A tryptophan sits on a strand of the target, rat metalloproteinase inhibitor 4, in a site that also takes in helices and loops. The binder is a helical minibinder of 72 residues.

Target: CSCAPAHPQQHVCHSALVIRAKISSEKVVPASEDPADTQKMIRYEIKQIKMFKGFEKAKDIQYVYTPFDSSLCGVKLETNSQKQYLLTGQILSDGKVFIHLCNYIEPWEDLSLVQRESLNHHYHQNCGCQITTCYAVPCTISAPDECLWTDWLLERKLYGYQAQHYVCMKHVDGICSWYRGHLHLRKEYVDIVQP

Starting binder: MSLVTQFARILADDPAGQELFDKILEGDGLSPDLTDQQAYLVSQYLVIKTDDREFRERYMRINYKLKKKVLQ

A model of the two together, with the target as the first chain:
């Protein structure tokens, strides 16, 4: 299974659902009603703690599905424990909530304070900004609404300091820039732009 | 003082920043100075990594001016 890198903000913007949940149980189920289809999924029963995105689809999600086979990007989650997860995912044509390894799925305890706060508003409110991954130099800015994501370039990590502590935010002049997630940083950006 | 000299001084004790700076210079090859795009990228690094508010605000101003300059 191979995934294109995406900043947590991009995951939130591109996912149909973003939830905080505990995993109650798991069951192996057929992937479809077609008896010729031998594909299997894992159905995780969840207890939803909070929904950050996807309210129009469902208010309380009971099940999430993932491929059984890890070669098809199936996700392993701890069941019947106190461990909480951030889950991002999509809704399949049959209404099933689908998650896989290329979604943004993390233990809640591993998220920074900035990430936890940004899930409420900042990520979703700034989906008009474009985040571009820098794999190597040269890495250049080409548009006012573009932010350069440099965690891989600088730290050789998919989720480094920018992913943990920064949001790409659009200011009133249409320019997007990296905002460190606290009130003081937002004021600093406004002061710099205006003087 | 040139941005190259200023950035070199700031990064003197920052191995990760020095690695970025070296990659930028090698990737561009022959230039003795940073282009505006290269300076933009270094200034972004400095904004992200600087905890001191006064220095971070200085780097943010440089970063913002550079973004506008390269996009004109």

Every structure and every shift in binding comes from computation, with nothing measured. Each mutant is built on and compared with the template, the best design so far. Residues belong to the binder unless marked as the target's.

## Position 16

Problem: A16, in helix 2, makes no steady contact. Does binding survive A16M intact?

Solution: Yes, and it is predicted to improve slightly. M16 reaches target L154 and E155, so its extra length probably helps. This becomes the template.

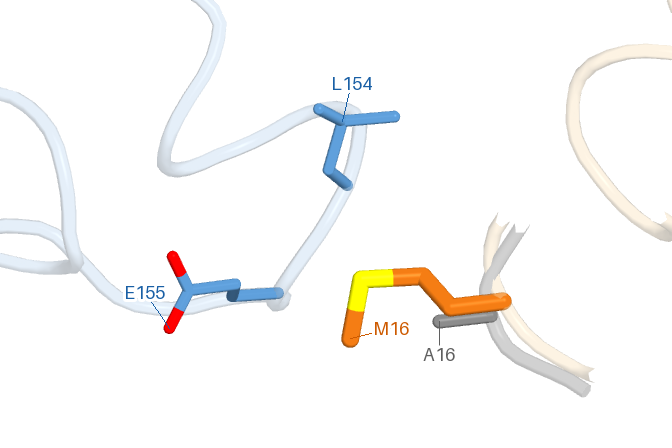
A16M beside target L154 and E155, with the old side chain gray, the new one orange and target residues blue. In every panel, a dashed line is a polar contact in that particular model; the text goes by what most predictions agree on, which may be fewer bonds.

## Position 61

Problem: R61, in helix 4, rests on target I192. Is binding gained or reduced with R61K?

Solution: Neither; predicted binding is about the same, and the template stays. Lysine keeps both the positive charge and that contact.

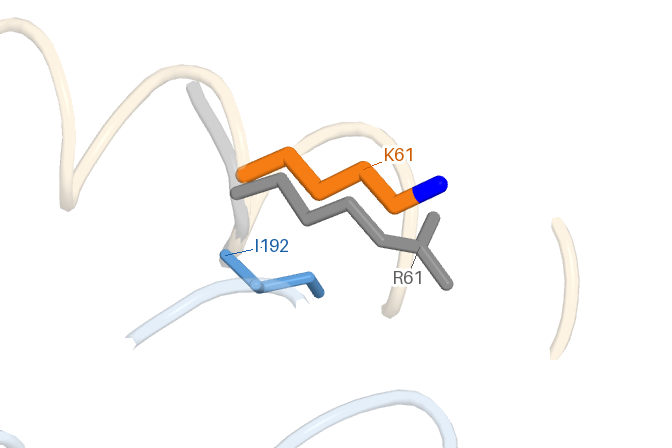
R61K beside target I192.

## Positions 47 and 57

Problem: In helix 3, the V47 backbone hydrogen-bonds to target Y166. E57, in helix 4, touches target I192 near the target's acidic E188 and D191. Would you expect V47L+E57N to destabilise the complex?

Solution: Yes, it is likely destabilised, and the pair is dropped. The bond and packing persist, but D51 and R56 lose salt bridges to target R180 and E188, perhaps outweighing any relief from repulsion.

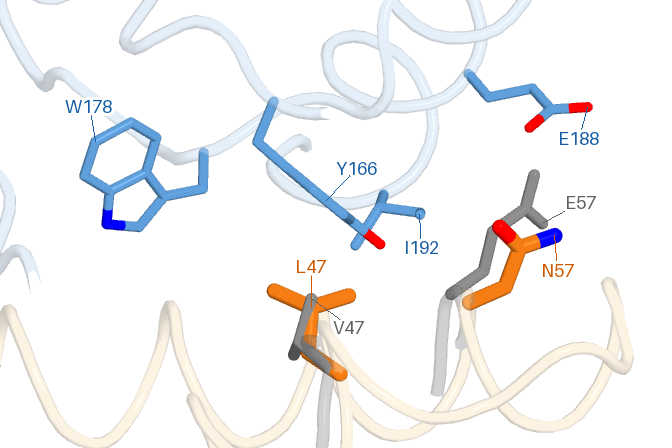
V47L+E57N with target Y166, W178, E188 and I192.

## Positions 23 and 45

Problem: K23, in helix 2, lies near the like-charged target R156, while Y45, in helix 3, leans on target L154. Is binding lower or higher after K23S+Y45V?

Solution: Neither; it is modelled as essentially the same, so the template stands. S23 sheds the repulsion and V45 keeps its partner. Helix 1 meets target V137 as M16 and L20 leave target L154, possibly an even trade.

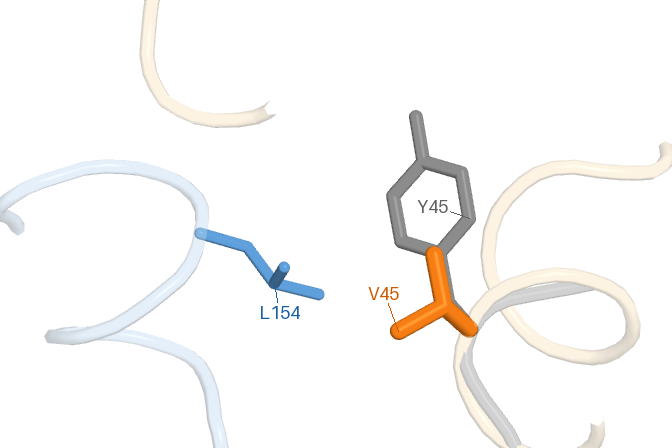
Y45V beside target L154.

## Position 56

Problem: R56, in helix 4, forms a salt bridge with target E188 but sits near the positive target R180. Does binding survive R56I intact?

Solution: No, predicted binding weakens, and arginine stays. I56 touches target L183, but the bridge goes, and E57 and M60 leave target I192. These losses may together explain the decline.

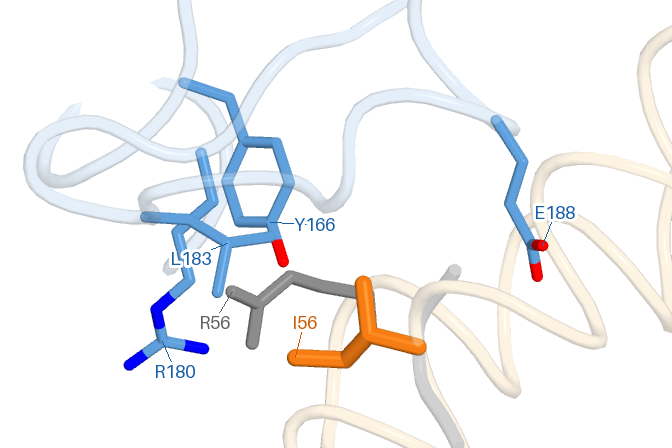
R56I with target R180, L183 and E188.

## Positions 28 and 45

Problem: D28, in helix 2, has no steady partner, and Y45 touches target L154. Is binding gained or reduced with D28L+Y45I?

Solution: Gained, by prediction, and both mutations enter the template. L28 settles against target V137 and L153, while I45 retains target L154. Leucine plausibly suits that nonpolar patch better than aspartate, though neither mutation is tested alone.

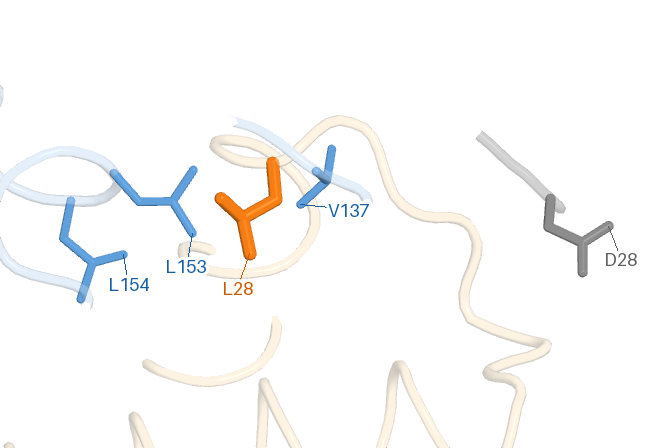
D28L near target V137, L153 and L154, with the old binder laid onto the new pose.

## Positions 37 and 64

Problem: Q37, in helix 3, touches target T140 and hydrogen-bonds to the target I141 backbone. Y64, in helix 4, bonds to target D173 and rests on target I175. Would you expect Q37S+Y64R to destabilise the complex?

Solution: No, stability likely stays the same, as does the template. The short S37 loses its backbone partner, but R64 hydrogen-bonds to target S177, Y179 and Q194, which may compensate.

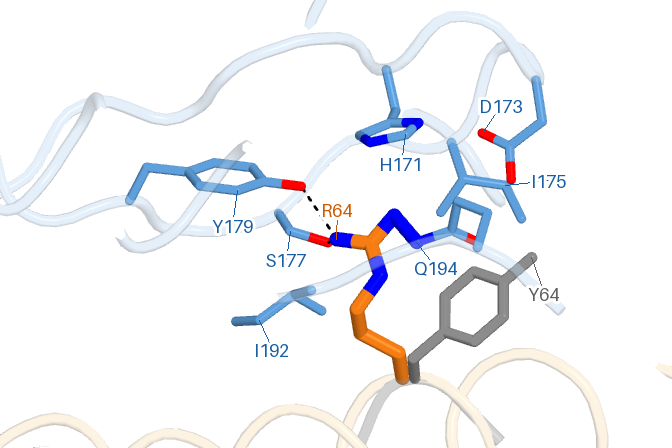
Y64R with target D173, S177, Y179 and Q194.

## Positions 37, 44, 56 and 64

Problem: Q44, in helix 3, bonds to the target L148 backbone and lies against target W178. Q37, R56 and Y64 engage target I141, E188 and D173, respectively. Is binding lower or higher after Q37W+Q44S+R56K+Y64I?

Solution: Far lower in the prediction, and the mutant is discarded. Its placement is too uncertain to read contacts. Replacing several polar anchors at once may be responsible, but none can be singled out.

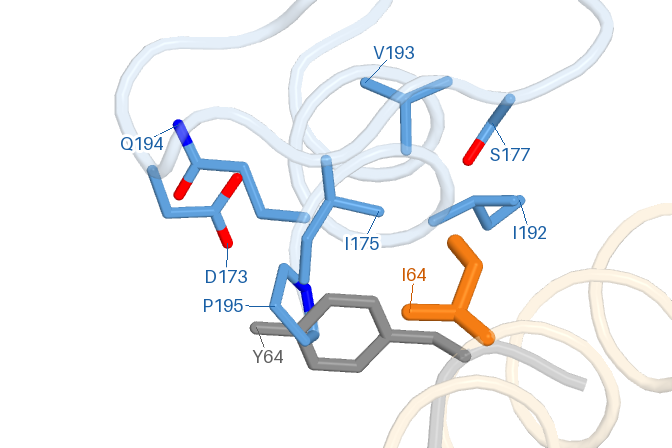
Y64I with target D173, I175 and S177.

## Positions 37, 44, 48 and 64

Problem: I48, in helix 3, nestles against target Y161, Q162 and Y166, while Q37, Q44 and Y64 hold their hydrogen bonds. Does binding survive Q37S+Q44V+I48Y+Y64L intact?

Solution: Yes, it is predicted to stay level, and the template remains. S37, V44 and L64 only graze the target. Y48 adds a hydrogen bond to target T150, which, with new packing around target L153 and L154, may offset the losses.

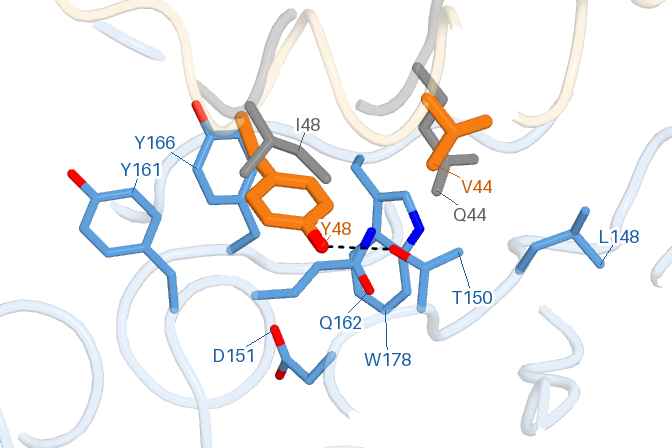
Q44V+I48Y with target L148, T150, Y161 and W178.

## Positions 5, 40, 56 and 61

Problem: T5, in helix 1, has no steady contact, and Y40, in helix 3, covers target I141 and L148. R56 pairs with target E188, and R61 brushes target I192. Is binding gained or reduced with T5E+Y40F+R56H+R61K?

Solution: A slight gain is predicted, and all four carry forward. F40 keeps the same packing without a hydroxyl, and H56 meets target R180 and H184; E5 and K61 make little or no contact. Less positive charge beside target R180 may help, although removing it does not suffice in R56I.

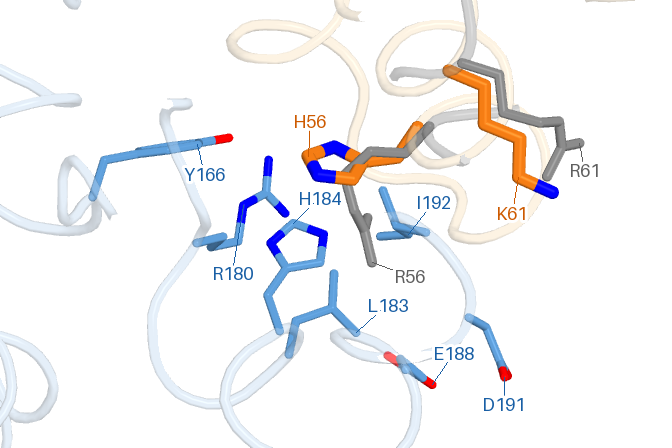
R56H+R61K with target R180, H184, D191 and I192.

## Positions 53 and 61

Problem: In helix 4, R53 rests on target L183 and K61 skims target D191. Would you expect R53E+K61E to destabilise the complex?

Solution: No, stability likely holds steady, and the template is unchanged. E53 grazes target Y189 and E61 has no steady partner, suggesting that neither original charge is essential.

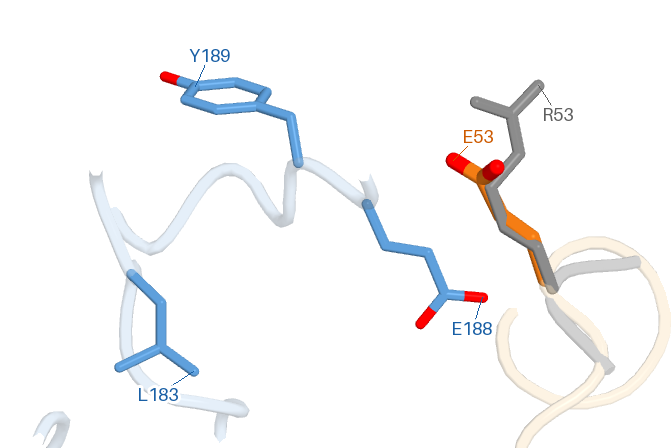
R53E with target L183, E188 and Y189.

## Position 41

Problem: L41, in helix 3, lightly touches target V137, C139, L148, T150 and L153. Is binding lower or higher after L41M?

Solution: Lower, as computed, so leucine stays. M41 sits more closely against target C139 and L153; the contacts do not explain the loss.

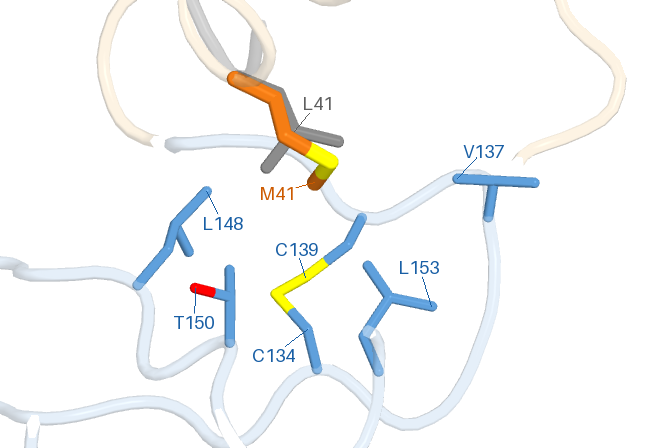
L41M with target V137, C139, L148 and L153.

## Positions 28, 45 and 57

Problem: L28 covers target V137 and L153, I45 meets target L154, and E57 now lacks a steady contact. Does binding survive L28F+I45Y+E57W intact?

Solution: Yes, intact by prediction, and the template stands. F28 keeps the same partners, Y45 shifts to target T150 and L153, and W57 lies on target E188, D191 and I192. The added aromatic bulk apparently brings no net benefit.

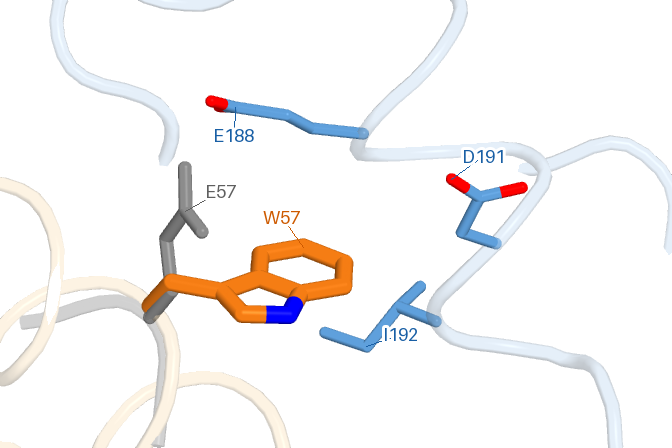
E57W with target E188, D191 and I192.

## Positions 53, 56 and 64

Problem: R53 touches target L183, H56 meets target R180 and H184, and Y64 engages target D173 and I175. Is binding gained or reduced with R53H+H56L+Y64K?

Solution: Slightly reduced in the model, so none is kept. H53 makes only glancing contacts, L56 loses target R180, and K64 forms a salt bridge with target D173 but leaves target I175. Lost packing may outweigh the new charge pair.

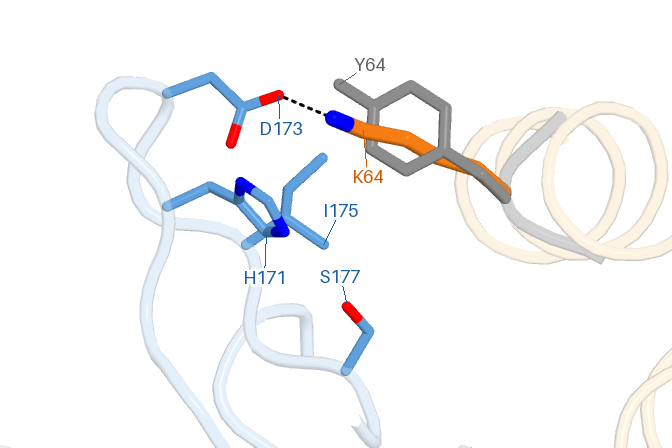
Y64K with target H171, D173 and I175.

## Positions 27, 49 and 53

Problem: G27, in helix 2, has no steady contact, K49, in helix 3, brushes target L154, and R53 rests on target L183. Would you expect G27R+K49Y+R53D to destabilise the complex?

Solution: No, it is likely stabilised slightly, and this becomes the template. R27 hydrogen-bonds to the target L154 backbone. Y49 lies against target L154 and Y161 and bonds to target E155, while D53 forms a salt bridge with target R180. Any of these could contribute.

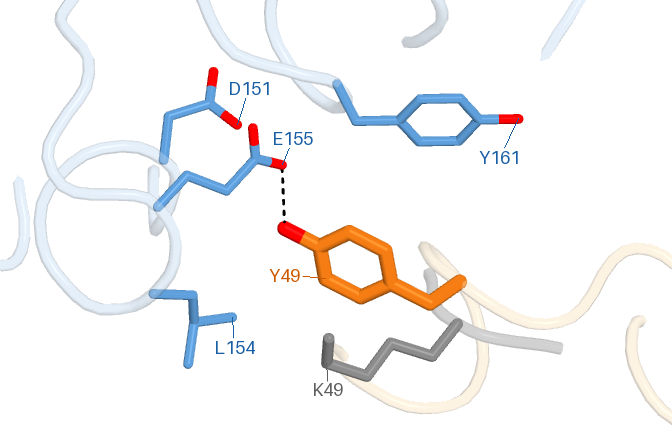
K49Y with target L154, E155 and Y161.

## Position 53

Problem: D53, early in helix 4, pairs with target R180. Is binding lower or higher after D53P?

Solution: Neither; predicted binding is essentially the same, and aspartate stays. P53 trades the bridge for contact with target V193, Q194 and P195. Proline often fits near the start of a helix, which may explain the tolerance.

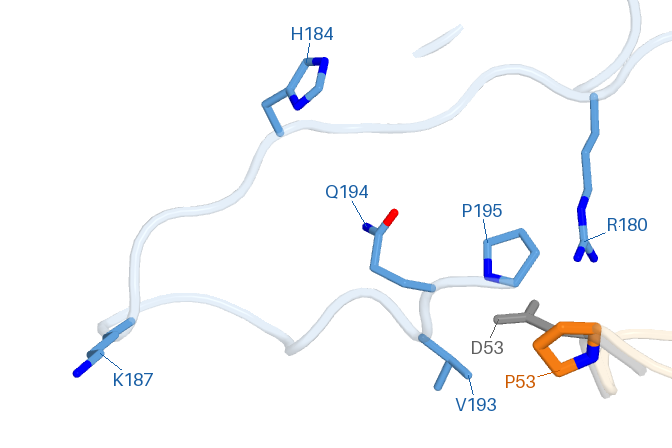
D53P with target R180, V193, Q194 and P195.

## What the target wants

The best design is the template carrying G27R+K49Y+R53D on top of A16M, D28L+Y45I and T5E+Y40F+R56H+R61K. It is predicted to bind far better than the start, with a confidently modelled interface.

Final binder: MSLVEQFARILADDPMGQELFDKILERLGLSPDLTDQQAFLVSQILVIYTDDDEFHERYMKINYKLKKKVLQ

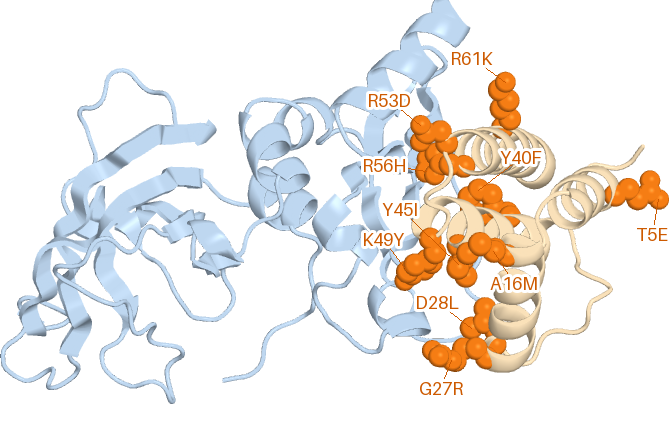
The final complex, with the target pale blue, the binder pale orange and side chains that differ from the start as orange spheres.

The predictions favor nonpolar side chains on the target's nonpolar patches: L28 on target V137 and L153, F40 on target I141 and L148, I45 on target L154, and I48 on target Y161 and Y166. Tyrosines at 49 and 64 combine packing with hydrogen bonds. Long polar side chains at R27, Q37, Q44 and K67 reach the target's backbone, although K67 is never varied. Near target R180, the favored design has histidine at 56 and aspartate at 53, where proline serves about equally.

The predictions disfavor methionine at 41, isoleucine at 56 and V47L+E57N. They also suggest caution in replacing several polar anchors without compensating contacts, and show that a larger side chain or an extra contact need not improve a design.